# Nanobody variants against ribosome-binding factor A

The target is ribosome-binding factor A from Pelobacter propionicus.

Target sequence: MSKRSEKLAETIHETISSILSRGLNDPRIGFVTLTAVDVVEDLSIARIYFTAIGDRDARKNSEAGLNSAKGYLRRELGKVLTIRHIPELIFKYDESQEYGNRIDSILREIATEHDRDDSEHS

Starting nanobody, numbered sequentially rather than by an antibody scheme: EVQLLESGGGEVQPGGSLRLSCAASGFTYPSLNMHWYRQAPGKQREWVSTINGGGRTLYAESVKGRFTISRDNAKNTLYLQMSSLRAEDTAVYYCAREASLRGPDLVWGQGTLVTVKP

The predicted pose of the binder on its target:
Amino acid sequence: MSKRSEKLAETIHETISSILSRGLNDPRIGFVTLTAVDVVEDLSIARIYFTAIGDRDARKNSEAGLNSAKGYLRRELGKVLTIRHIPELIFKYDESQEYGNRIDSILREIATEHDRDDSEHS
Amino acid sequence: EVQLLESGGGEVQPGGSLRLSCAASGFTYPSLNMHWYRQAPGKQREWVSTINGGGRTLYAESVKGRFTISRDNAKNTLYLQMSSLRAEDTAVYYCAREASLRGPDLVWGQGTLVTVKP
Repeated sequence: MSKRSEKLAETIHETISSILSRGLNDPRIGFVTLTAVDVVEDLSIARIYFTAIGDRDARKNSEAGLNSAKGYLRRELGKVLTIRHIPELIFKYDESQEYGNRIDSILREIATEHDRDDSEHS
Repeated sequence: EVQLLESGGGEVQPGGSLRLSCAASGFTYPSLNMHWYRQAPGKQREWVSTINGGGRTLYAESVKGRFTISRDNAKNTLYLQMSSLRAEDTAVYYCAREASLRGPDLVWGQGTLVTVKP
């Protein structure tokens, strides 16, 4: 992946996260977290990966809501980006890790560290 | 350096109310979701509530109807309005959010103690 595509992916990630943190007027979008942005070499497509809290219906609703907002999001990106052609945005559920599993893992690590802290900080 | 700082904890009578705040600083990107967790003495940390950027909320069953999560994006602040407090709500309350744009890890605050007198 080129430095240009990596820089663009970072900018897209930050900008889209900023827009989503202010909220969209689409009740289908639930509790999503952007996990990665991948921009193809020719900068024509940006794949935006996300996770969502909830069941498969909540995931599908969030995906539908995010993809229906593509035009608005591309327009907002155009205000930040200095390139002629804003990439097409494709929102994809990140099947590599589920949000709930990550939260549980972090909680288990905290509990383990508390037990180990008693033995390590002697 | 990123920080989350909770405040508003204290002692209350059963049936009382408290409002917790969590101020976020040092983050280079806004949070999509913000969370409250709590940990009672001798117990595992448990999830309490979550709010997204659009104001949509989730609550643990044990707090539904008694607690209200809200956020003020202009102030980078998260709130938890607690009412009808019970002895079992006694815990250290933590706020949390995503640590980075890439990765699942959460950043945690230092916590604020809420004590509901028996």

All structures here are predicted, and every binding outcome is computed from them rather than measured.

## CDR3 and the turn of CDR2

Introduced into this binder, L106I is a predicted setback for binding. Binder Leu106 only grazes target Ile103, and the variant cannot be placed reliably, so the contacts do not explain the loss.

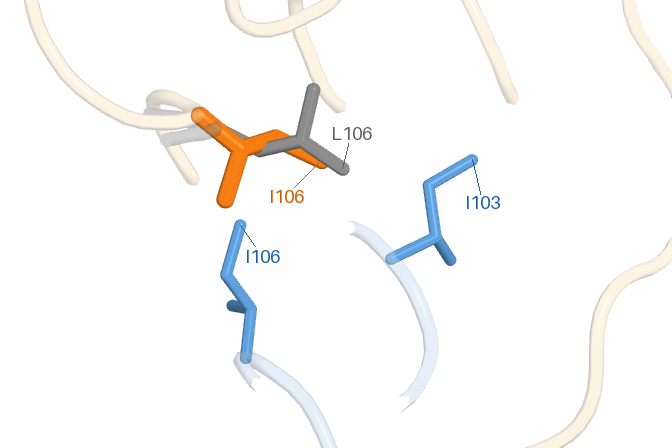
L106I overlaid on the parent pose near target Ile103 and Ile106, with the old side chain gray, the new one orange and target residues blue. Throughout, dashed lines are the polar contacts of just the one model drawn; some don't hold up in repeat predictions, and the text doesn't count them.

The G53R/L106T variant is a weaker predicted binder than the parent. Binder Gly53 makes a backbone-to-backbone hydrogen bond with target Gly23, a close approach that arginine might crowd. The variant's placement is uncertain, and neither change can be singled out.

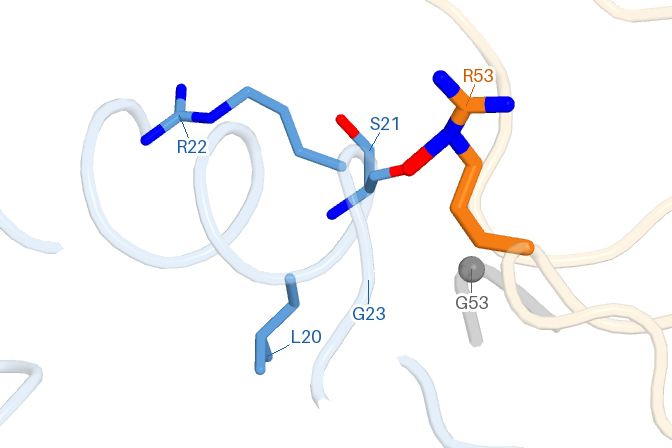
G53R beside target Leu20, Ser21, Arg22 and Gly23.

With L101Y present, the binder's hold on the target is expected to tighten. Like leucine, binder Tyr101 lies against target His13 and Glu14 and hydrogen-bonds to His13 through its backbone. It adds a hydrogen bond to target Glu10, which plausibly suits this polar helix, although binder Leu32 loses contact with target Val32. This variant becomes the parent.

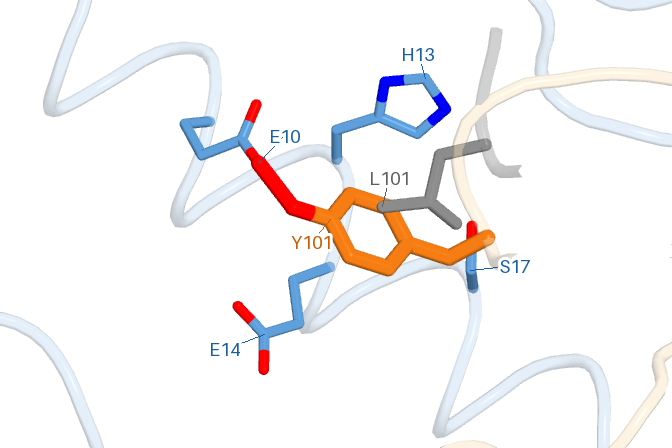
L101Y with target Glu10, His13, Glu14 and Ser17.

## Around target Phe31 and the Glu14 helix

Once N52Y is made, the modelled interaction is severely undermined. Binder Asn52 hydrogen-bonds to the backbone of target Gly30 and rests against Phe31. The variant has no dependable pose; a large ring may not fit where the short amide does.

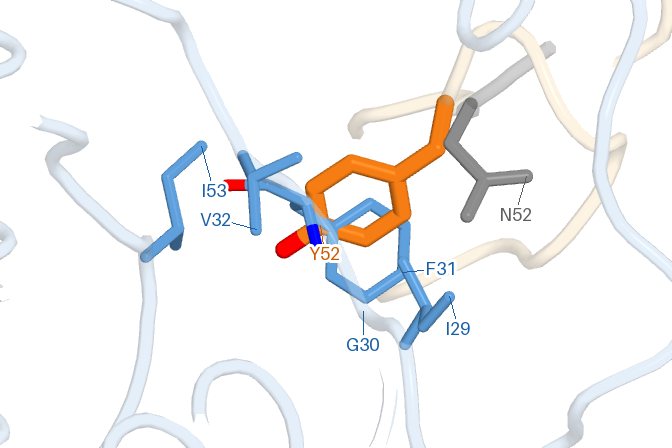
N52Y overlaid on the parent pose near target Gly30, Phe31 and Val32.

The L32V/G53N/Y101F/G103A variant is predicted to engage the target far less strongly than the parent. It shortens binder Leu32, which touches target Ser17, Leu20 and Thr33, and removes the hydroxyl available to bond with target Glu10. Two binder glycines near the target also gain side chains. Without a trustworthy model, these effects cannot be separated.

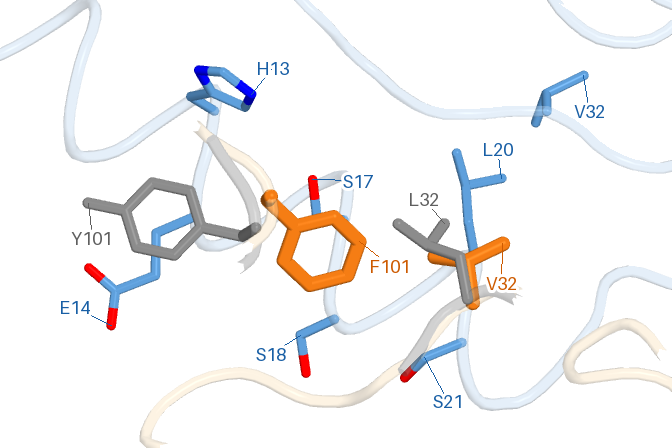
Y101F and L32V overlaid on the parent pose near target His13, Glu14, Ser17 and Leu20.

Note on R56Y: predicted binding goes down sharply. Binder Arg56 hydrogen-bonds to the backbone of target Pro27 while leaning on Phe31. Tyrosine leaves the pose unresolved, perhaps because a rigid ring cannot match arginine's flexible reach.

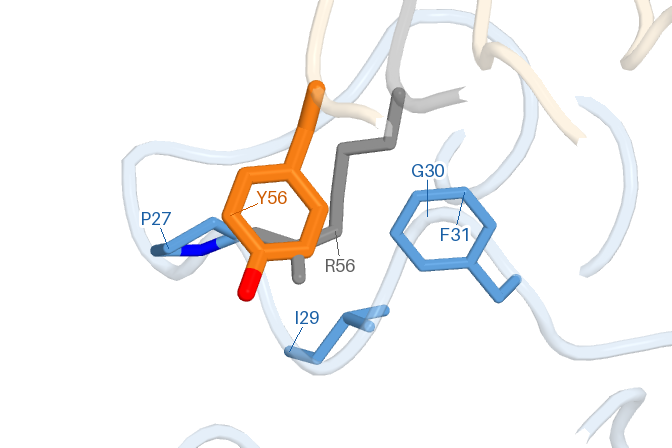
R56Y with target Pro27, Ile29, Gly30 and Phe31.

Introduced together, Y29E/E98A/Y101F/D105A is a large setback for computed binding. In the parent, binder Tyr29 hydrogen-bonds to the backbone of target Glu14, binder Glu98 to target Thr33, and binder Tyr101 to target Glu10; binder Asp105 just brushes target Arg102. No reliable complex emerges. Lost bonds, or a new acid facing an acidic helix, could each contribute.

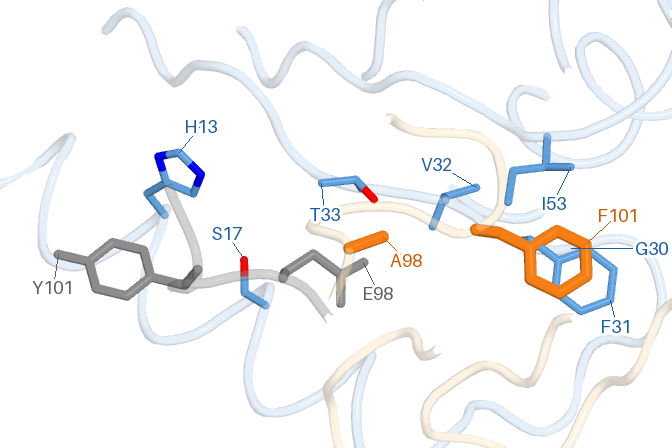
Y101F and E98A overlaid on the parent pose near target His13, Ser17, Phe31 and Thr33.

The L58V variant is a much weaker predicted binder than the parent. Binder Leu58 sits against target Phe31. The shorter, beta-branched valine may fail to reach that ring, though the model is too uncertain to show it.

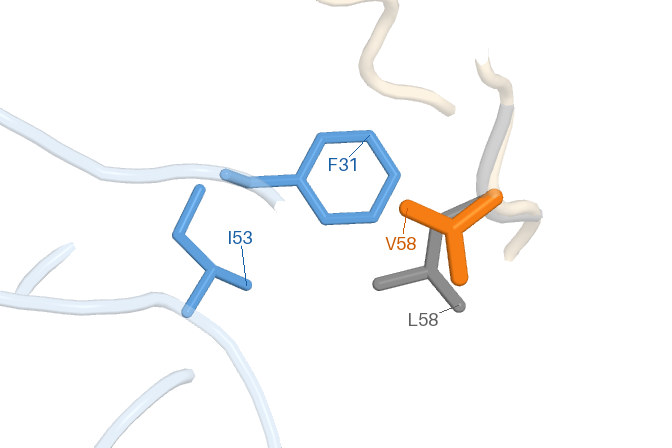
L58V overlaid on the parent pose near target Phe31 and Ile53.

## CDR1 and its neighbouring loops

Provided S31G/Y101L is present, the modelled hold tightens. Binder position 31 only skims target Ser21, before and after. Binder Leu101 trades the hydrogen bond to target Glu10 for packing and keeps the His13 and Glu14 contacts. The pose shifts: binder Thr28 bonds to target Glu14 and binder Tyr29 meets target Ser17 and Ser18, while binder Glu98 loses its bond to target Thr33.

This new parent differs from the start only by S31G, so glycine accounts for the gain over the start, perhaps by letting CDR1 settle differently.

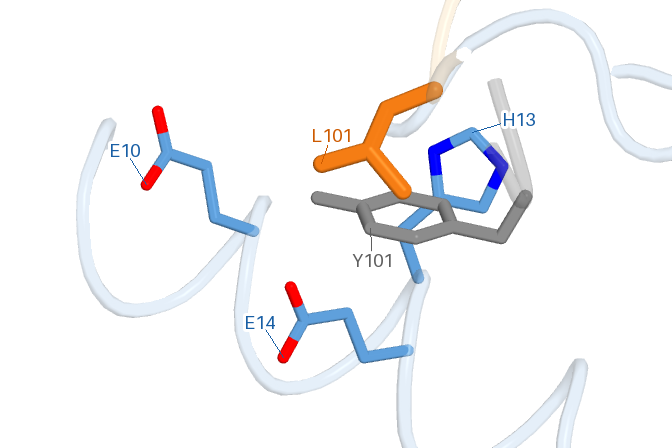
Y101L near target Glu10, His13 and Glu14, with the earlier binder overlaid on the new pose.

Once L32F/L58G/Y59W/G103S is made, the predicted interaction is badly undermined. Phenylalanine may crowd the site of binder Leu32 among target Ser17, Leu20, Ser21 and Thr33, while L58G removes a side chain from target Phe31. Binder Tyr59 has no consistent target contact. The variant's pose is unclear, as is each change's share.

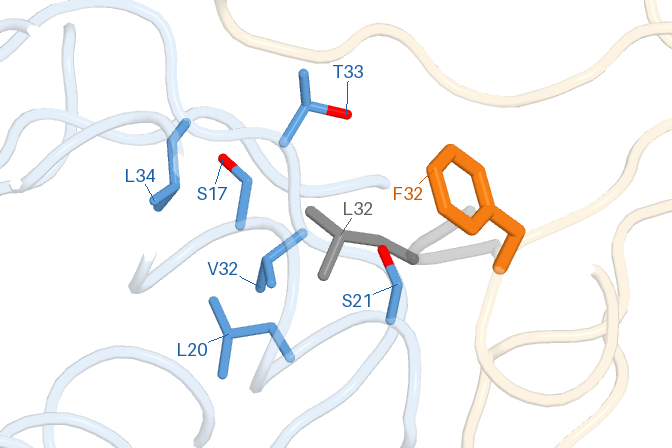
L32F among target Ser17, Leu20, Ser21 and Thr33.

The L32N/N52Y/G53E/Y59S variant is modelled as engaging far less strongly than the parent. It includes N52Y, already costly alone, makes binder position 32 polar beside target Leu20, and adds a charged side chain near target Gly23. No credible pose distinguishes these possible causes.

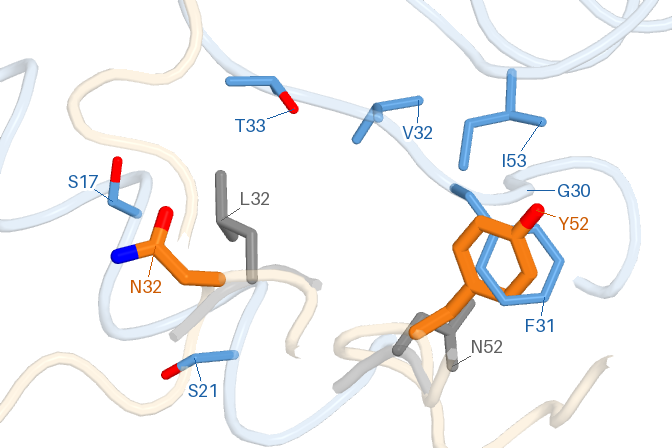
N52Y and L32N overlaid on the parent pose near target Ser17, Ser21, Phe31 and Thr33.

Note on G31M/N33L/L58D/L101N: predicted binding goes up. Binder Met31 now reaches target Arg22. Binder Leu33 gives up asparagine's hydrogen bonds to target Val32 and Thr33 but lies against both Phe31 and Tyr99, aromatic partners that suit a nonpolar side chain. Binder Asp58 still touches target Phe31. Binder Asn101 keeps the backbone bond to target His13, adds a hydrogen bond to Glu14 and touches Ser17.

In the shifted pose, binder His35 bonds to target Tyr99, and binder Tyr29 leaves target Ser17 and Ser18 to replace binder Thr28 in bonding to target Glu14. The gain belongs to the combination, and all four changes carry forward.

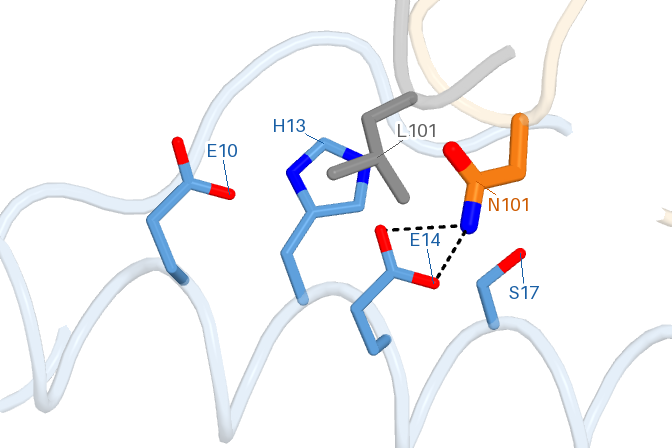
L101N with target Glu10, His13, Glu14 and Ser17.

## CDR2 against the target loops

Introduced into this parent, D58L is a large predicted setback. Either side chain contacts target Phe31, but the pose moves. Binder Tyr29 loses its bond to target Glu14, and binder Met31 and His35 lose packing against target Arg22 and Tyr99, respectively. New contacts with target Ser17 and Leu20 apparently do not compensate. Binder Asp58 thus matters in this background, possibly by favoring the overall orientation.

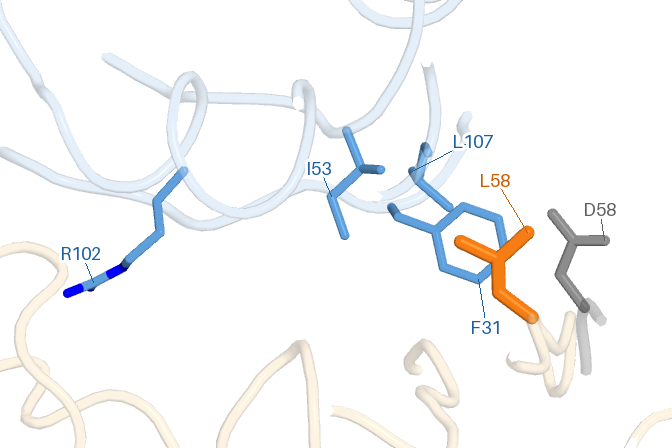
D58L with target Phe31, Ile53, Arg102 and Leu107.

The G54D variant is a far weaker computed binder than the parent. Binder Gly54 makes only glancing contact with target Ser21 and Arg22, and the variant has no settled pose. The contacts explain little; the turn may need glycine's backbone freedom.

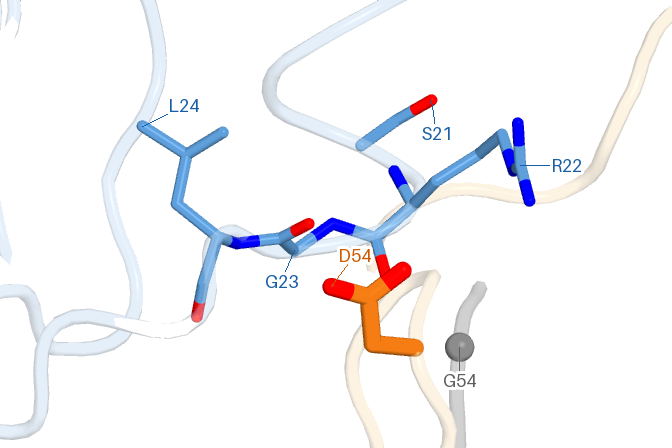
G54D overlaid on the parent pose near target Ser21, Arg22, Gly23 and Leu24.

With Y29K/R56F present, the hold is expected to loosen greatly. Binder Tyr29 bonds to and rests on target Glu14, while binder Arg56 now bonds to the backbone of target Ile29 and touches Phe31. Phenylalanine's side chain cannot make that bond, but the variant is not reliably placed and either change could be responsible.

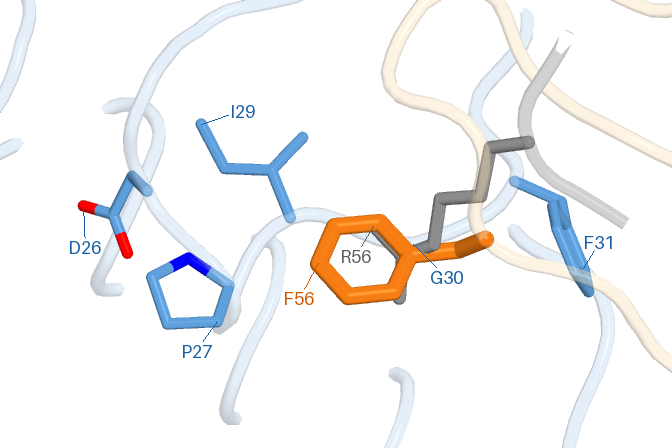
R56F with target Asp26, Pro27, Ile29 and Phe31.

Once N52Q/T57I is made, the computed interaction is heavily undermined. Binder Asn52 lies against target Phe31, which binder Thr57 scarcely reaches. The new pose is indeterminate. Limited room at position 52 would fit both this result and N52Y, although T57I may contribute.

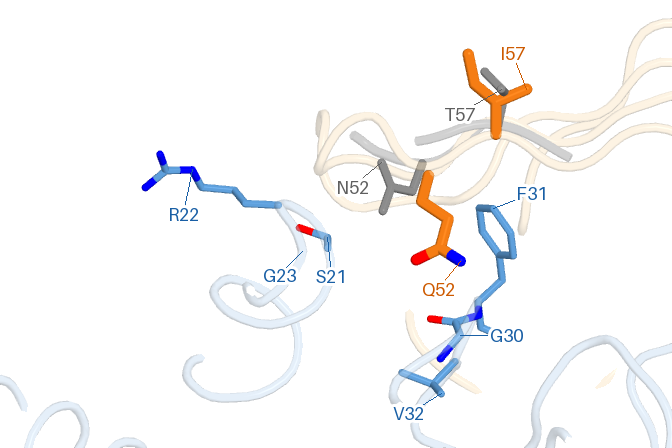
N52Q and T57I overlaid on the parent pose near target Gly23, Gly30 and Phe31.

The T50A/G53R/R56Y/L106Q variant is predicted to engage much less strongly than the parent. Binder Thr50 touches target Phe31 and Ile53, binder Gly53 shares a backbone hydrogen bond with target Ser21, and binder Leu106 grazes target Tyr99. No convincing complex results. R56Y was damaging alone in an earlier parent, but is not isolated here.

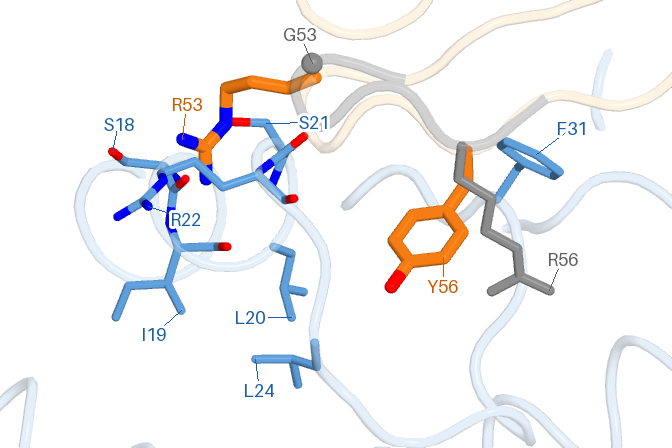
R56Y and G53R overlaid on the parent pose near target Leu20, Ser21, Arg22 and Phe31.

## CDR3 between target Glu14 and Tyr99

Note on L33F/R56Q/N101L/P104G: modelled binding falls steeply. The changes enlarge binder Leu33 against target Phe31 and Tyr99, shorten binder Arg56, remove the amide bonding to target Glu14, and take away the proline resting on target Thr51 and Tyr99. With the variant's placement in doubt, any could matter.

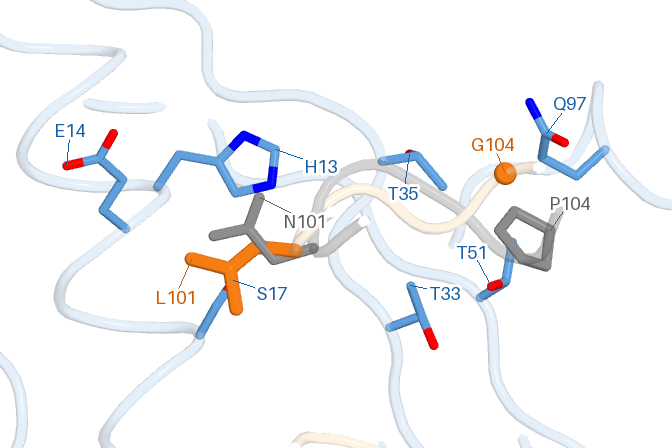
N101L and P104G with target His13, Glu14, Thr33 and Thr51.

Introduced together, N52W/D58L/R102K/L106G is a major setback for predicted binding. Binder Arg102 forms salt bridges with target Glu10 and Glu14 and hydrogen-bonds to His13. Lysine keeps the charge but may not span these partners. However, the variant lacks a reliable pose, repeats the costly D58L and adds bulk at binder position 52, so lysine's role stays open.

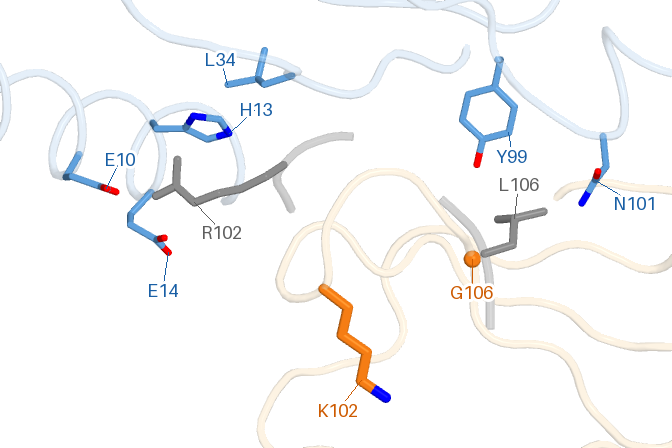
R102K and L106G overlaid on the parent pose near target Glu10, His13, Glu14 and Tyr99.

## The whole interface

The best design carries S31M/N33L/L58D/L101N relative to the start. It is predicted to bind far better than the start, with moderate confidence in the modelled interface.

Final sequence: EVQLLESGGGEVQPGGSLRLSCAASGFTYPMLLMHWYRQAPGKQREWVSTINGGGRTDYAESVKGRFTISRDNAKNTLYLQMSSLRAEDTAVYYCAREASNRGPDLVWGQGTLVTVKP

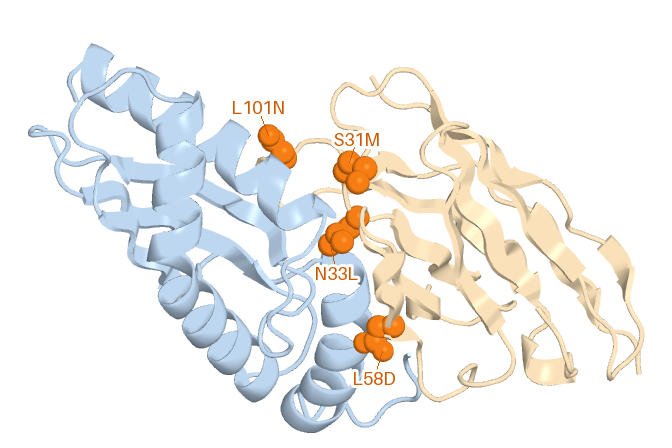
The final complex, with the target pale blue, the binder pale orange and side chains that differ from the start as orange spheres.

The predictions favor a binder that surrounds target Phe31, here with Leu33, Thr50, Asn52, Arg56 and Asp58. Single changes support compact asparagine at 52, long, hydrogen-bonding arginine at 56 and, in the final background, aspartate over leucine at 58. Target Tyr99 takes nonpolar packing from binder Leu33 and Pro104, plus hydrogen bonds from binder His35 and Glu98.

Along the target helix bearing Glu10, His13 and Glu14, the best model uses hydrogen-bonding side chains and a positive charge: binder Tyr29, Asn101 and Arg102. Their individual contributions are less certain, as is that of binder Met31 against target Arg22.

The predictions also favor keeping binder glycines at 53, 54 and 103, where the backbone approaches the target, though only 54 is tested alone. They disfavor aromatic rings at binder positions 52 and 56, valine at 58 and aspartate at 54.